Interviewer: The target is shikimate dehydrogenase (NADP(+)) from Sphingomonadales: MTTAPYAEVIGDPIAQSKSPLIHRFWLKALGIEADYRKTHVSPADLADFVARRRDDPAWRGCNITVPHKIAALDLVEDRGDVRGSIGAINTIVRADDGALIGTNTDAAGFYAPLADLDLAGAPVTVIGTGGAARAVLFALARIGVDAVTILARNPLKGAALLASFGLKGDALAISPVAPPAALLVNATTLGMTGQPALTLDLGALSEDAVVYDIVYAPLDTPLLRAARARGLDTIDGLEMLVGQAAVAFELFFGAAPPRDRDEELRALLTA

The starting binder is a nanobody, numbered sequentially along its chain: EVQLVESGGGVVQPGGSLRLSCVASRIPLDLLFMAWYRQTPGNQRDWLATILFDDLTIYADSVKGRFTVSRDNAKNTVYLQMNSLRPEDTALYYCRDLWTGYWGQGTLVTVSS

Co-folded model of the target and the binder:
Amino acid sequence: MTTAPYAEVIGDPIAQSKSPLIHRFWLKALGIEADYRKTHVSPADLADFVARRRDDPAWRGCNITVPHKIAALDLVEDRGDVRGSIGAINTIVRADDGALIGTNTDAAGFYAPLADLDLAGAPVTVIGTGGAARAVLFALARIGVDAVTILARNPLKGAALLASFGLKGDALAISPVAPPAALLVNATTLGMTGQPALTLDLGALSEDAVVYDIVYAPLDTPLLRAARARGLDTIDGLEMLVGQAAVAFELFFGAAPPRDRDEELRALLTA
Amino acid sequence: EVQLVESGGGVVQPGGSLRLSCVASRIPLDLLFMAWYRQTPGNQRDWLATILFDDLTIYADSVKGRFTVSRDNAKNTVYLQMNSLRPEDTALYYCRDLWTGYWGQGTLVTVSS
């Protein structure tokens, strides 16, 4: 008999990952006999790791975090042209023909809490130009938002990102005043524990604007406190974390995770 | 809001074929990862197939070789082609968007002589 199925998250470092807690919660809730692990994989070991897992019939795939999201593209098939769009993968799944396929669930995780909002034609501001910003911009382009303003330390990099996603808008230096928008997204590590705060005057945002911070440690970031003080709706970073995991879980284990238990899961993630 | 609407269910004899459709609204289908599930009374929904991208599909062992998932992004539609149908395939069939977690309303397939 084969061993029980498993998936995993890989990175360097990896000890901080919350993914095993999330996936194990759902596996237990559904009574699925499988495991989800975290595995330290150095850049030097990445190719050998993927080769070993390719031959393991119990392995359902993995999530990929820093620093492997780009390098792993060279080791798997990119049937969705993620290299040409988001530019990074966070997930490897096994196809029916045995091939390993790279994909990206971060864009889906970002999008899920916005799914009921009408953002077509809306002005949006995105802070940052890193991997998270790329997933955000990918989703925004497909939604069909109006202009996107990128706030970045290097505005030339922001302008290049807008062009690469076919988005109208401007790239500006980070400033203490947020430009007008119906949606403001922090796609940086600013405001995370141990990082500089993100402090913006939100007065120019529309009265029904939404402020979305992908940072979740702390959960109550300075940006989100400022948004609530203005009476604006907020989305915290656990939404994207859990959302990307929900897609990956369904891909690995062929079952819909019980999202009606998200409040219990959030309590575990913040304990 | 994203809505998923299945259609194409009906009554068919064993050995027959049906094609189910799932139309997505309010978002381009190529942003979505889509799956088909089915449910018999008193049981949990069983996963049948997932489509990622235009040409990547993953199937449950119970339906491999008989069922084919495809999509037409211009029509914002995902299809489930079901061939060589058996009485055991009688169920309520759902499409599901993996990104939002939304389900369609289901379409009933009955396989009986």

Where does it sit?

Designer: Across several target helices and nearby strands and loops. CDR1 meets target Phe138, Arg142, Val247 and Leu251, CDR2 reaches target Arg79 and Gly80, and CDR3 covers target Tyr111 and Glu250. Every structure and outcome here comes from computation, with nothing measured in an assay.

Interviewer: What happens on changing binder leucine 32 to serine?

Designer: Predicted binding is improved, and this design becomes the parent sequence. Neither residue at this CDR1 position keeps steady contact with the target, so the contacts don't explain the gain.

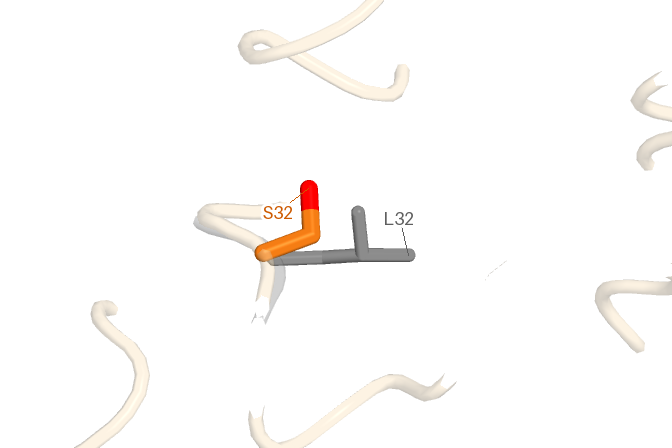
Leucine 32 to serine, with the old side chain gray and the new orange; target residues, blue in close-ups, are too distant to appear. Each close-up shows one of several predicted models, with close polar atoms joined by dashes; the description keeps to bonds found in a majority of the models.

Interviewer: And arginine 96 to lysine with leucine 98 to histidine, in CDR3?

Designer: The calculation disfavors the pair. Binder Arg96 forms a salt bridge with target Glu250, while the shorter lysine finds no lasting partner. Binder His98 hydrogen-bonds to that glutamate, but the nanobody shifts and its Tyr37 loses hydrogen bonds to target Glu250 and Ala256. Either mutation could be responsible.

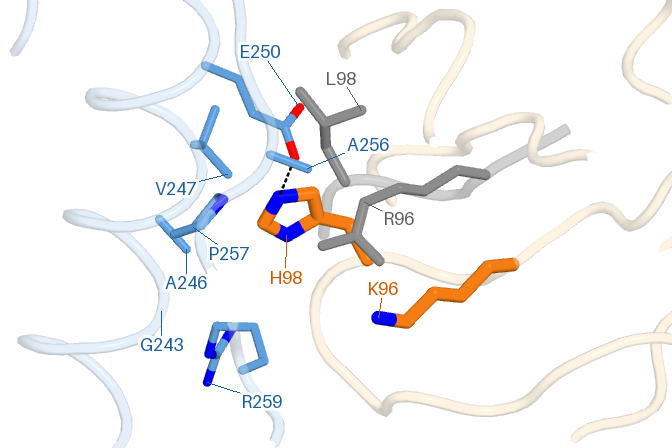
Arginine 96 to lysine and leucine 98 to histidine, near target Val247, Glu250 and Ala256.

Interviewer: What about leucine 52 to methionine, in CDR2?

Designer: Predicted binding is unchanged, so leucine stays. It only grazes target Leu251, while methionine rests against target Thr103, apparently an even trade between nonpolar side chains.

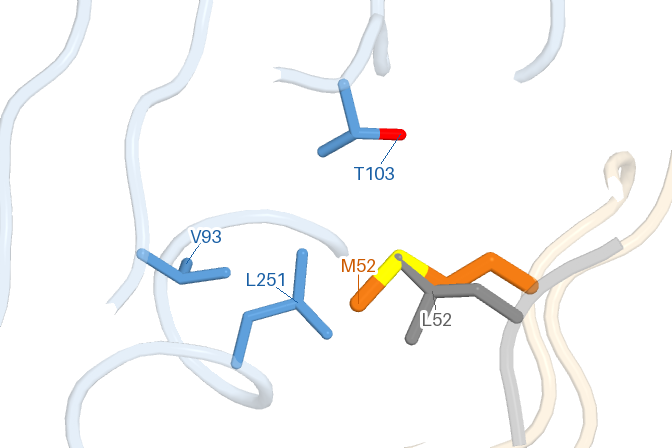
Leucine 52 to methionine, near target Thr103 and Leu251.

Interviewer: Phenylalanine 53 to tyrosine with aspartate 54 to serine?

Designer: Together they are predicted to boost binding, and both join the parent sequence. In CDR2, Phe53 touches target Gly80; tyrosine also reaches target Val82, Ile86 and Phe138 and hydrogen-bonds to the Asn104 backbone. Binder Asp54 lies against target Arg79, whereas serine hydrogen-bonds to the target's Gly80 backbone. Hydroxyl groups plausibly suit this accessible backbone, though the credit can't be divided.

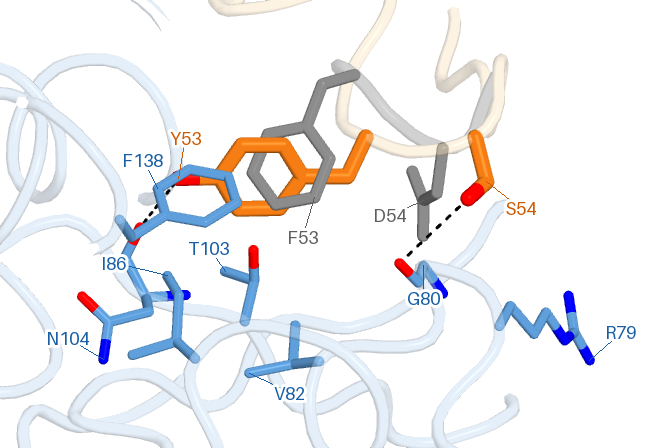
Phenylalanine 53 to tyrosine and aspartate 54 to serine, near target Gly80, Val82 and Asn104.

Interviewer: How about leucine 31 to lysine with tyrosine 53 to arginine?

Designer: This design is far less likely to bind, by the model. Binder Leu31 leans on target Arg142 and binder Tyr53 on a largely nonpolar patch, so positive charge might suit either spot poorly. The variant can't be placed reliably, leaving its contacts unknown.

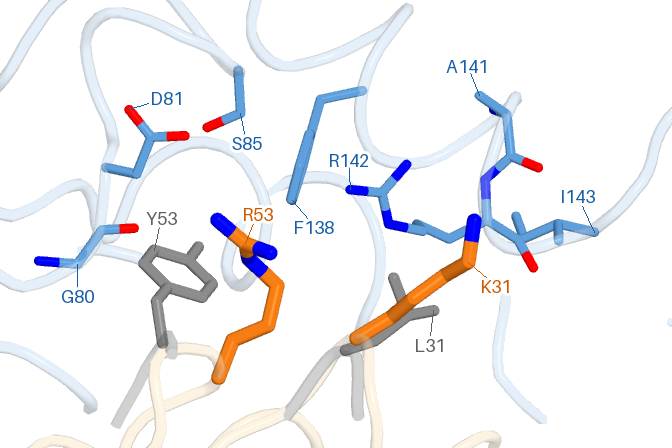
Leucine 31 to lysine and tyrosine 53 to arginine, overlaid on the parent pose near target Gly80, Phe138 and Arg142.

Interviewer: Tyrosine 59 to arginine with threonine 100 to tyrosine?

Designer: Predicted binding holds level, and neither is kept. Binder Arg59 adds a salt bridge to target Asp96, and binder Tyr100 retains threonine's packing while hydrogen-bonding to target Tyr111. Losses elsewhere, including the bond from binder Tyr102 to target Asp116, may offset these.

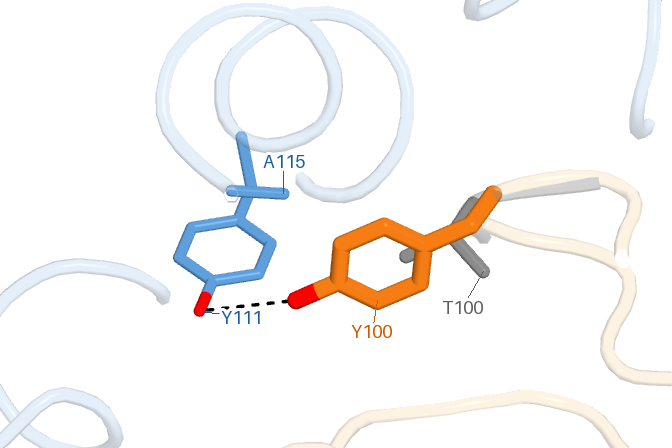
Threonine 100 to tyrosine, near target Tyr111 and Ala115.

Interviewer: What about leucine 31 to asparagine with leucine 52 to histidine?

Designer: Predicted binding is sharply reduced. Binder position 31 moves from target Arg142 to Phe138, and position 52 gives up target Leu251 for glancing contact with Gly80 and Thr103. Replacing two leucines with polar residues may cost hydrophobic packing, but their shares are unknown.

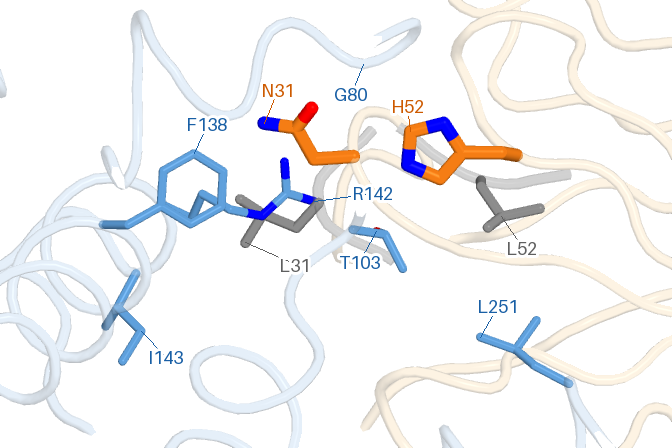
Leucine 31 to asparagine and leucine 52 to histidine, near target Phe138, Arg142 and Leu251.

Interviewer: And leucine 52 to tyrosine alone?

Designer: The calculation strongly disfavors it. Leucine sits against target Leu251, while tyrosine yields no trustworthy complex. Since flexible methionine is tolerated in an earlier parent sequence, the rigid ring is probably too bulky.

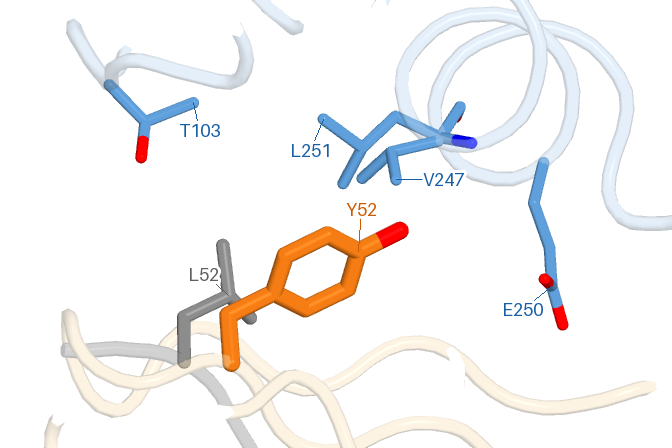
Leucine 52 to tyrosine, near target Thr103, Val247 and Leu251.

Interviewer: Leucine 98 to arginine?

Designer: That is predicted to diminish binding greatly. Leucine nestles against target Val247 and Glu250. Arginine forms a salt bridge with the glutamate, but the nanobody moves and its Tyr37 again loses its hydrogen bonds. As with histidine here, a new partner for target Glu250 may disrupt the existing arrangement.

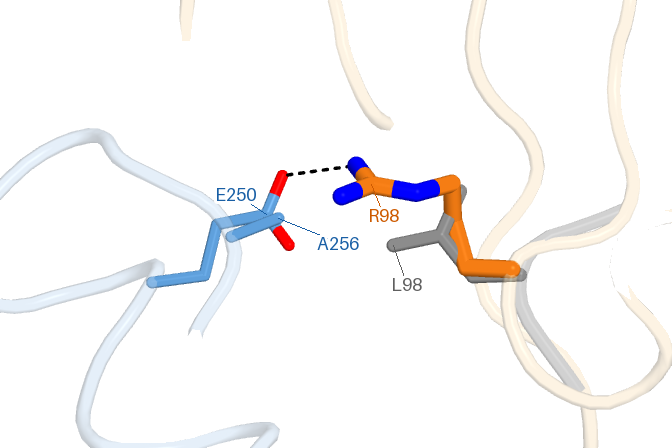
Leucine 98 to arginine, with the old binder overlaid on the new pose near target Glu250 and Ala256.

Interviewer: Isoleucine 58 to lysine with tyrosine 102 to lysine?

Designer: Predicted binding is unchanged, so the parent sequence stands. In CDR2, Ile58 only brushes the target, whereas lysine hydrogen-bonds to the target's Leu251 backbone. In CDR3, Lys102 replaces a hydrogen bond to target Asp116 with a salt bridge. Binder Tyr53 loses contacts, perhaps cancelling any benefit.

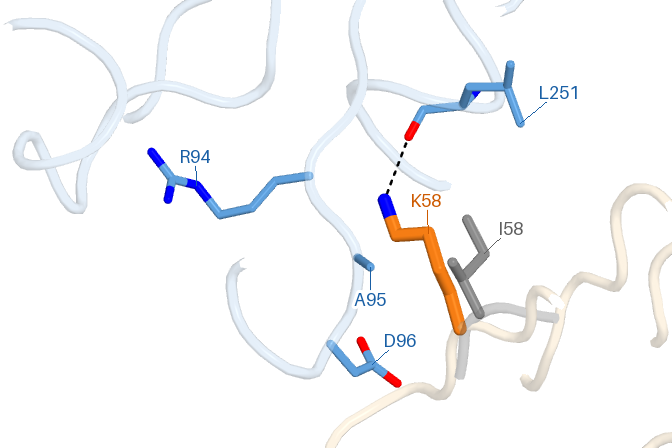
Isoleucine 58 to lysine, near target Asp96 and Leu251.

Interviewer: What does isoleucine 58 to histidine do?

Designer: By the model, the design is much less likely to bind. Histidine turns faint contact into hydrogen bonds with target Asp96 and the Arg94 backbone, while binder Tyr53 and Ser54 lose their bonds to the target backbone. CDR2 may be pulled out of place, though Tyr53 also loses its bond with lysine at 58, without a net penalty.

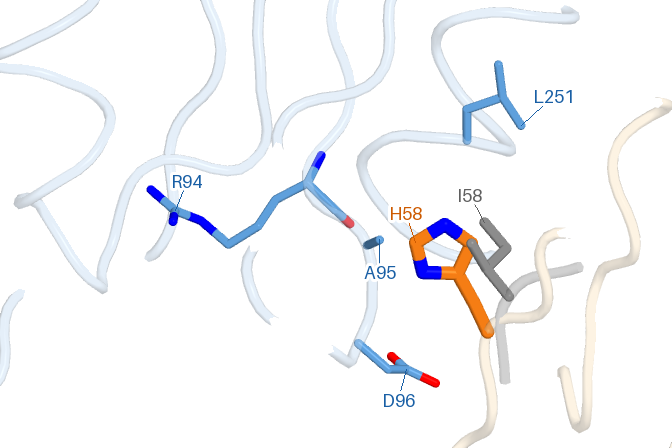
Isoleucine 58 to histidine, near target Arg94, Ala95 and Asp96.

Interviewer: And leucine 31 to lysine by itself?

Designer: The calculation has no preference, and leucine remains. Lysine still lies against target Arg142 and adds Phe138, probably through its hydrocarbon stem. This points to arginine 53, alone or in combination, as the problem in the earlier pair.

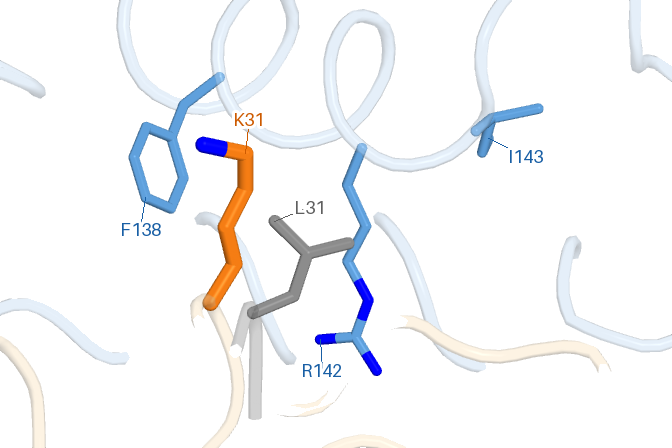
Leucine 31 to lysine, near target Phe138 and Arg142.

Interviewer: Leucine 98 to isoleucine?

Designer: Predicted binding stays about the same, and the mutation isn't carried forward. Both isomers touch target Val247 and Glu250, consistent with a preference for a medium-sized nonpolar side chain.

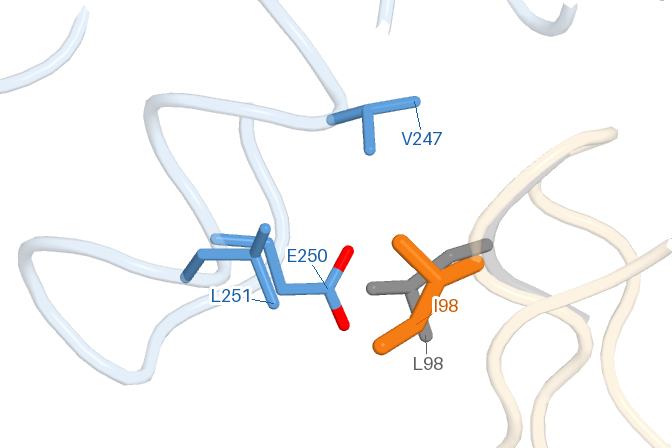
Leucine 98 to isoleucine, near target Val247 and Glu250.

Interviewer: What if phenylalanine 33 to asparagine accompanies leucine 98 to isoleucine?

Designer: Predicted binding is greatly reduced. In CDR1, Phe33 covers target Val247 and Leu251, whereas asparagine scarcely reaches Val247. Binder Ile98 keeps its contacts and is neutral alone, which implicates the asparagine, probably through lost packing.

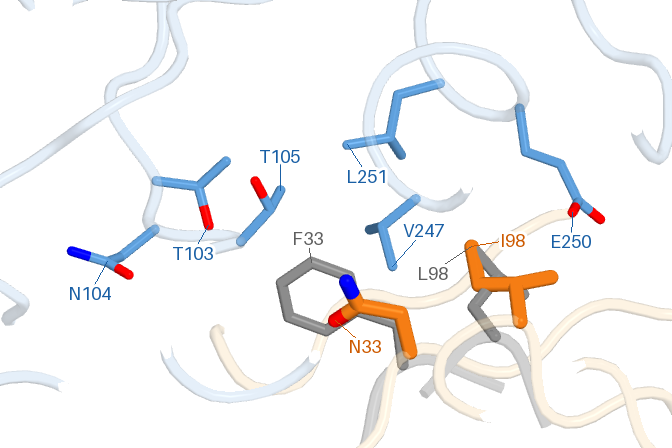
Phenylalanine 33 to asparagine and leucine 98 to isoleucine, near target Val247, Glu250 and Leu251.

Interviewer: And phenylalanine 33 to aspartate with glycine 101 to aspartate?

Designer: Predicted binding is unchanged, and neither is adopted. Binder Asp33 also loses the ring's packing, so that loss needn't be decisive. Binder Asp101 touches target Arg259, where glycine has no steady partner, and binder Asp30 gains a salt bridge to target Arg142. These may compensate, but the contacts don't settle it.

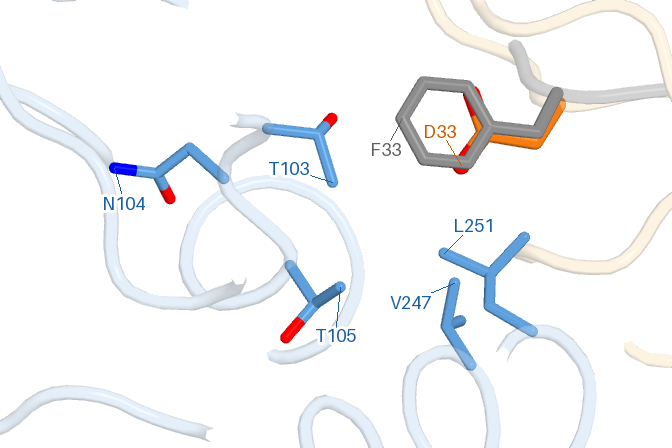
Phenylalanine 33 to aspartate, near target Val247 and Leu251.

Interviewer: Which design comes out best overall?

Designer: The one carrying leucine 32 to serine, phenylalanine 53 to tyrosine and aspartate 54 to serine: EVQLVESGGGVVQPGGSLRLSCVASRIPLDLSFMAWYRQTPGNQRDWLATILYSDLTIYADSVKGRFTVSRDNAKNTVYLQMNSLRPEDTALYYCRDLWTGYWGQGTLVTVSS

Its predicted binding is greatly improved over the start, and its interface is modelled with confidence.

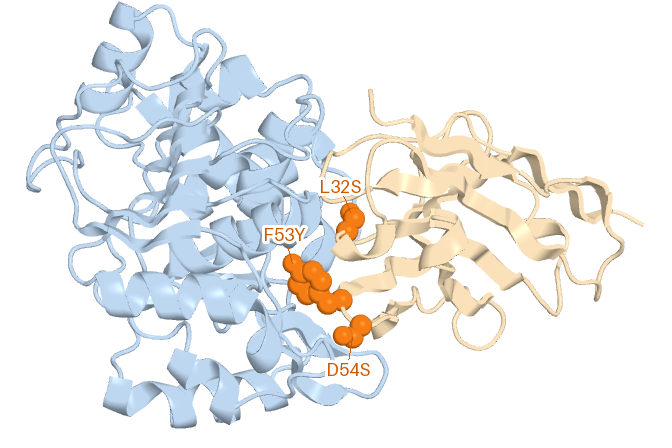
The final complex, with the target pale blue, the binder pale orange and the mutated side chains as orange spheres.

Interviewer: So what does this target want from a binder?

Designer: The predictions favor serine at binder position 32, for unclear reasons, and the Tyr53 and Ser54 pair, offering a ring and hydrogen bonds around target Gly80. They favor keeping binder Tyr37 and Arg96 on target Glu250, with aliphatic residues at binder positions 52 and 98 near target Leu251 and Val247. Binder Phe33 is the safer choice on that patch, although aspartate is tolerated alongside Asp101, and position 31 accepts leucine or lysine. Binder Trp99 covers the target helix around Tyr111, but no mutation tests it.

The calculation disfavors tyrosine at binder position 52, histidine at 58, arginine at 98, and probably asparagine at 33 and arginine at 53. It also disfavors pairing Asn31 with His52, or Lys96 with His98. An added hydrogen bond or salt bridge often brings no predicted gain here when existing contacts give way.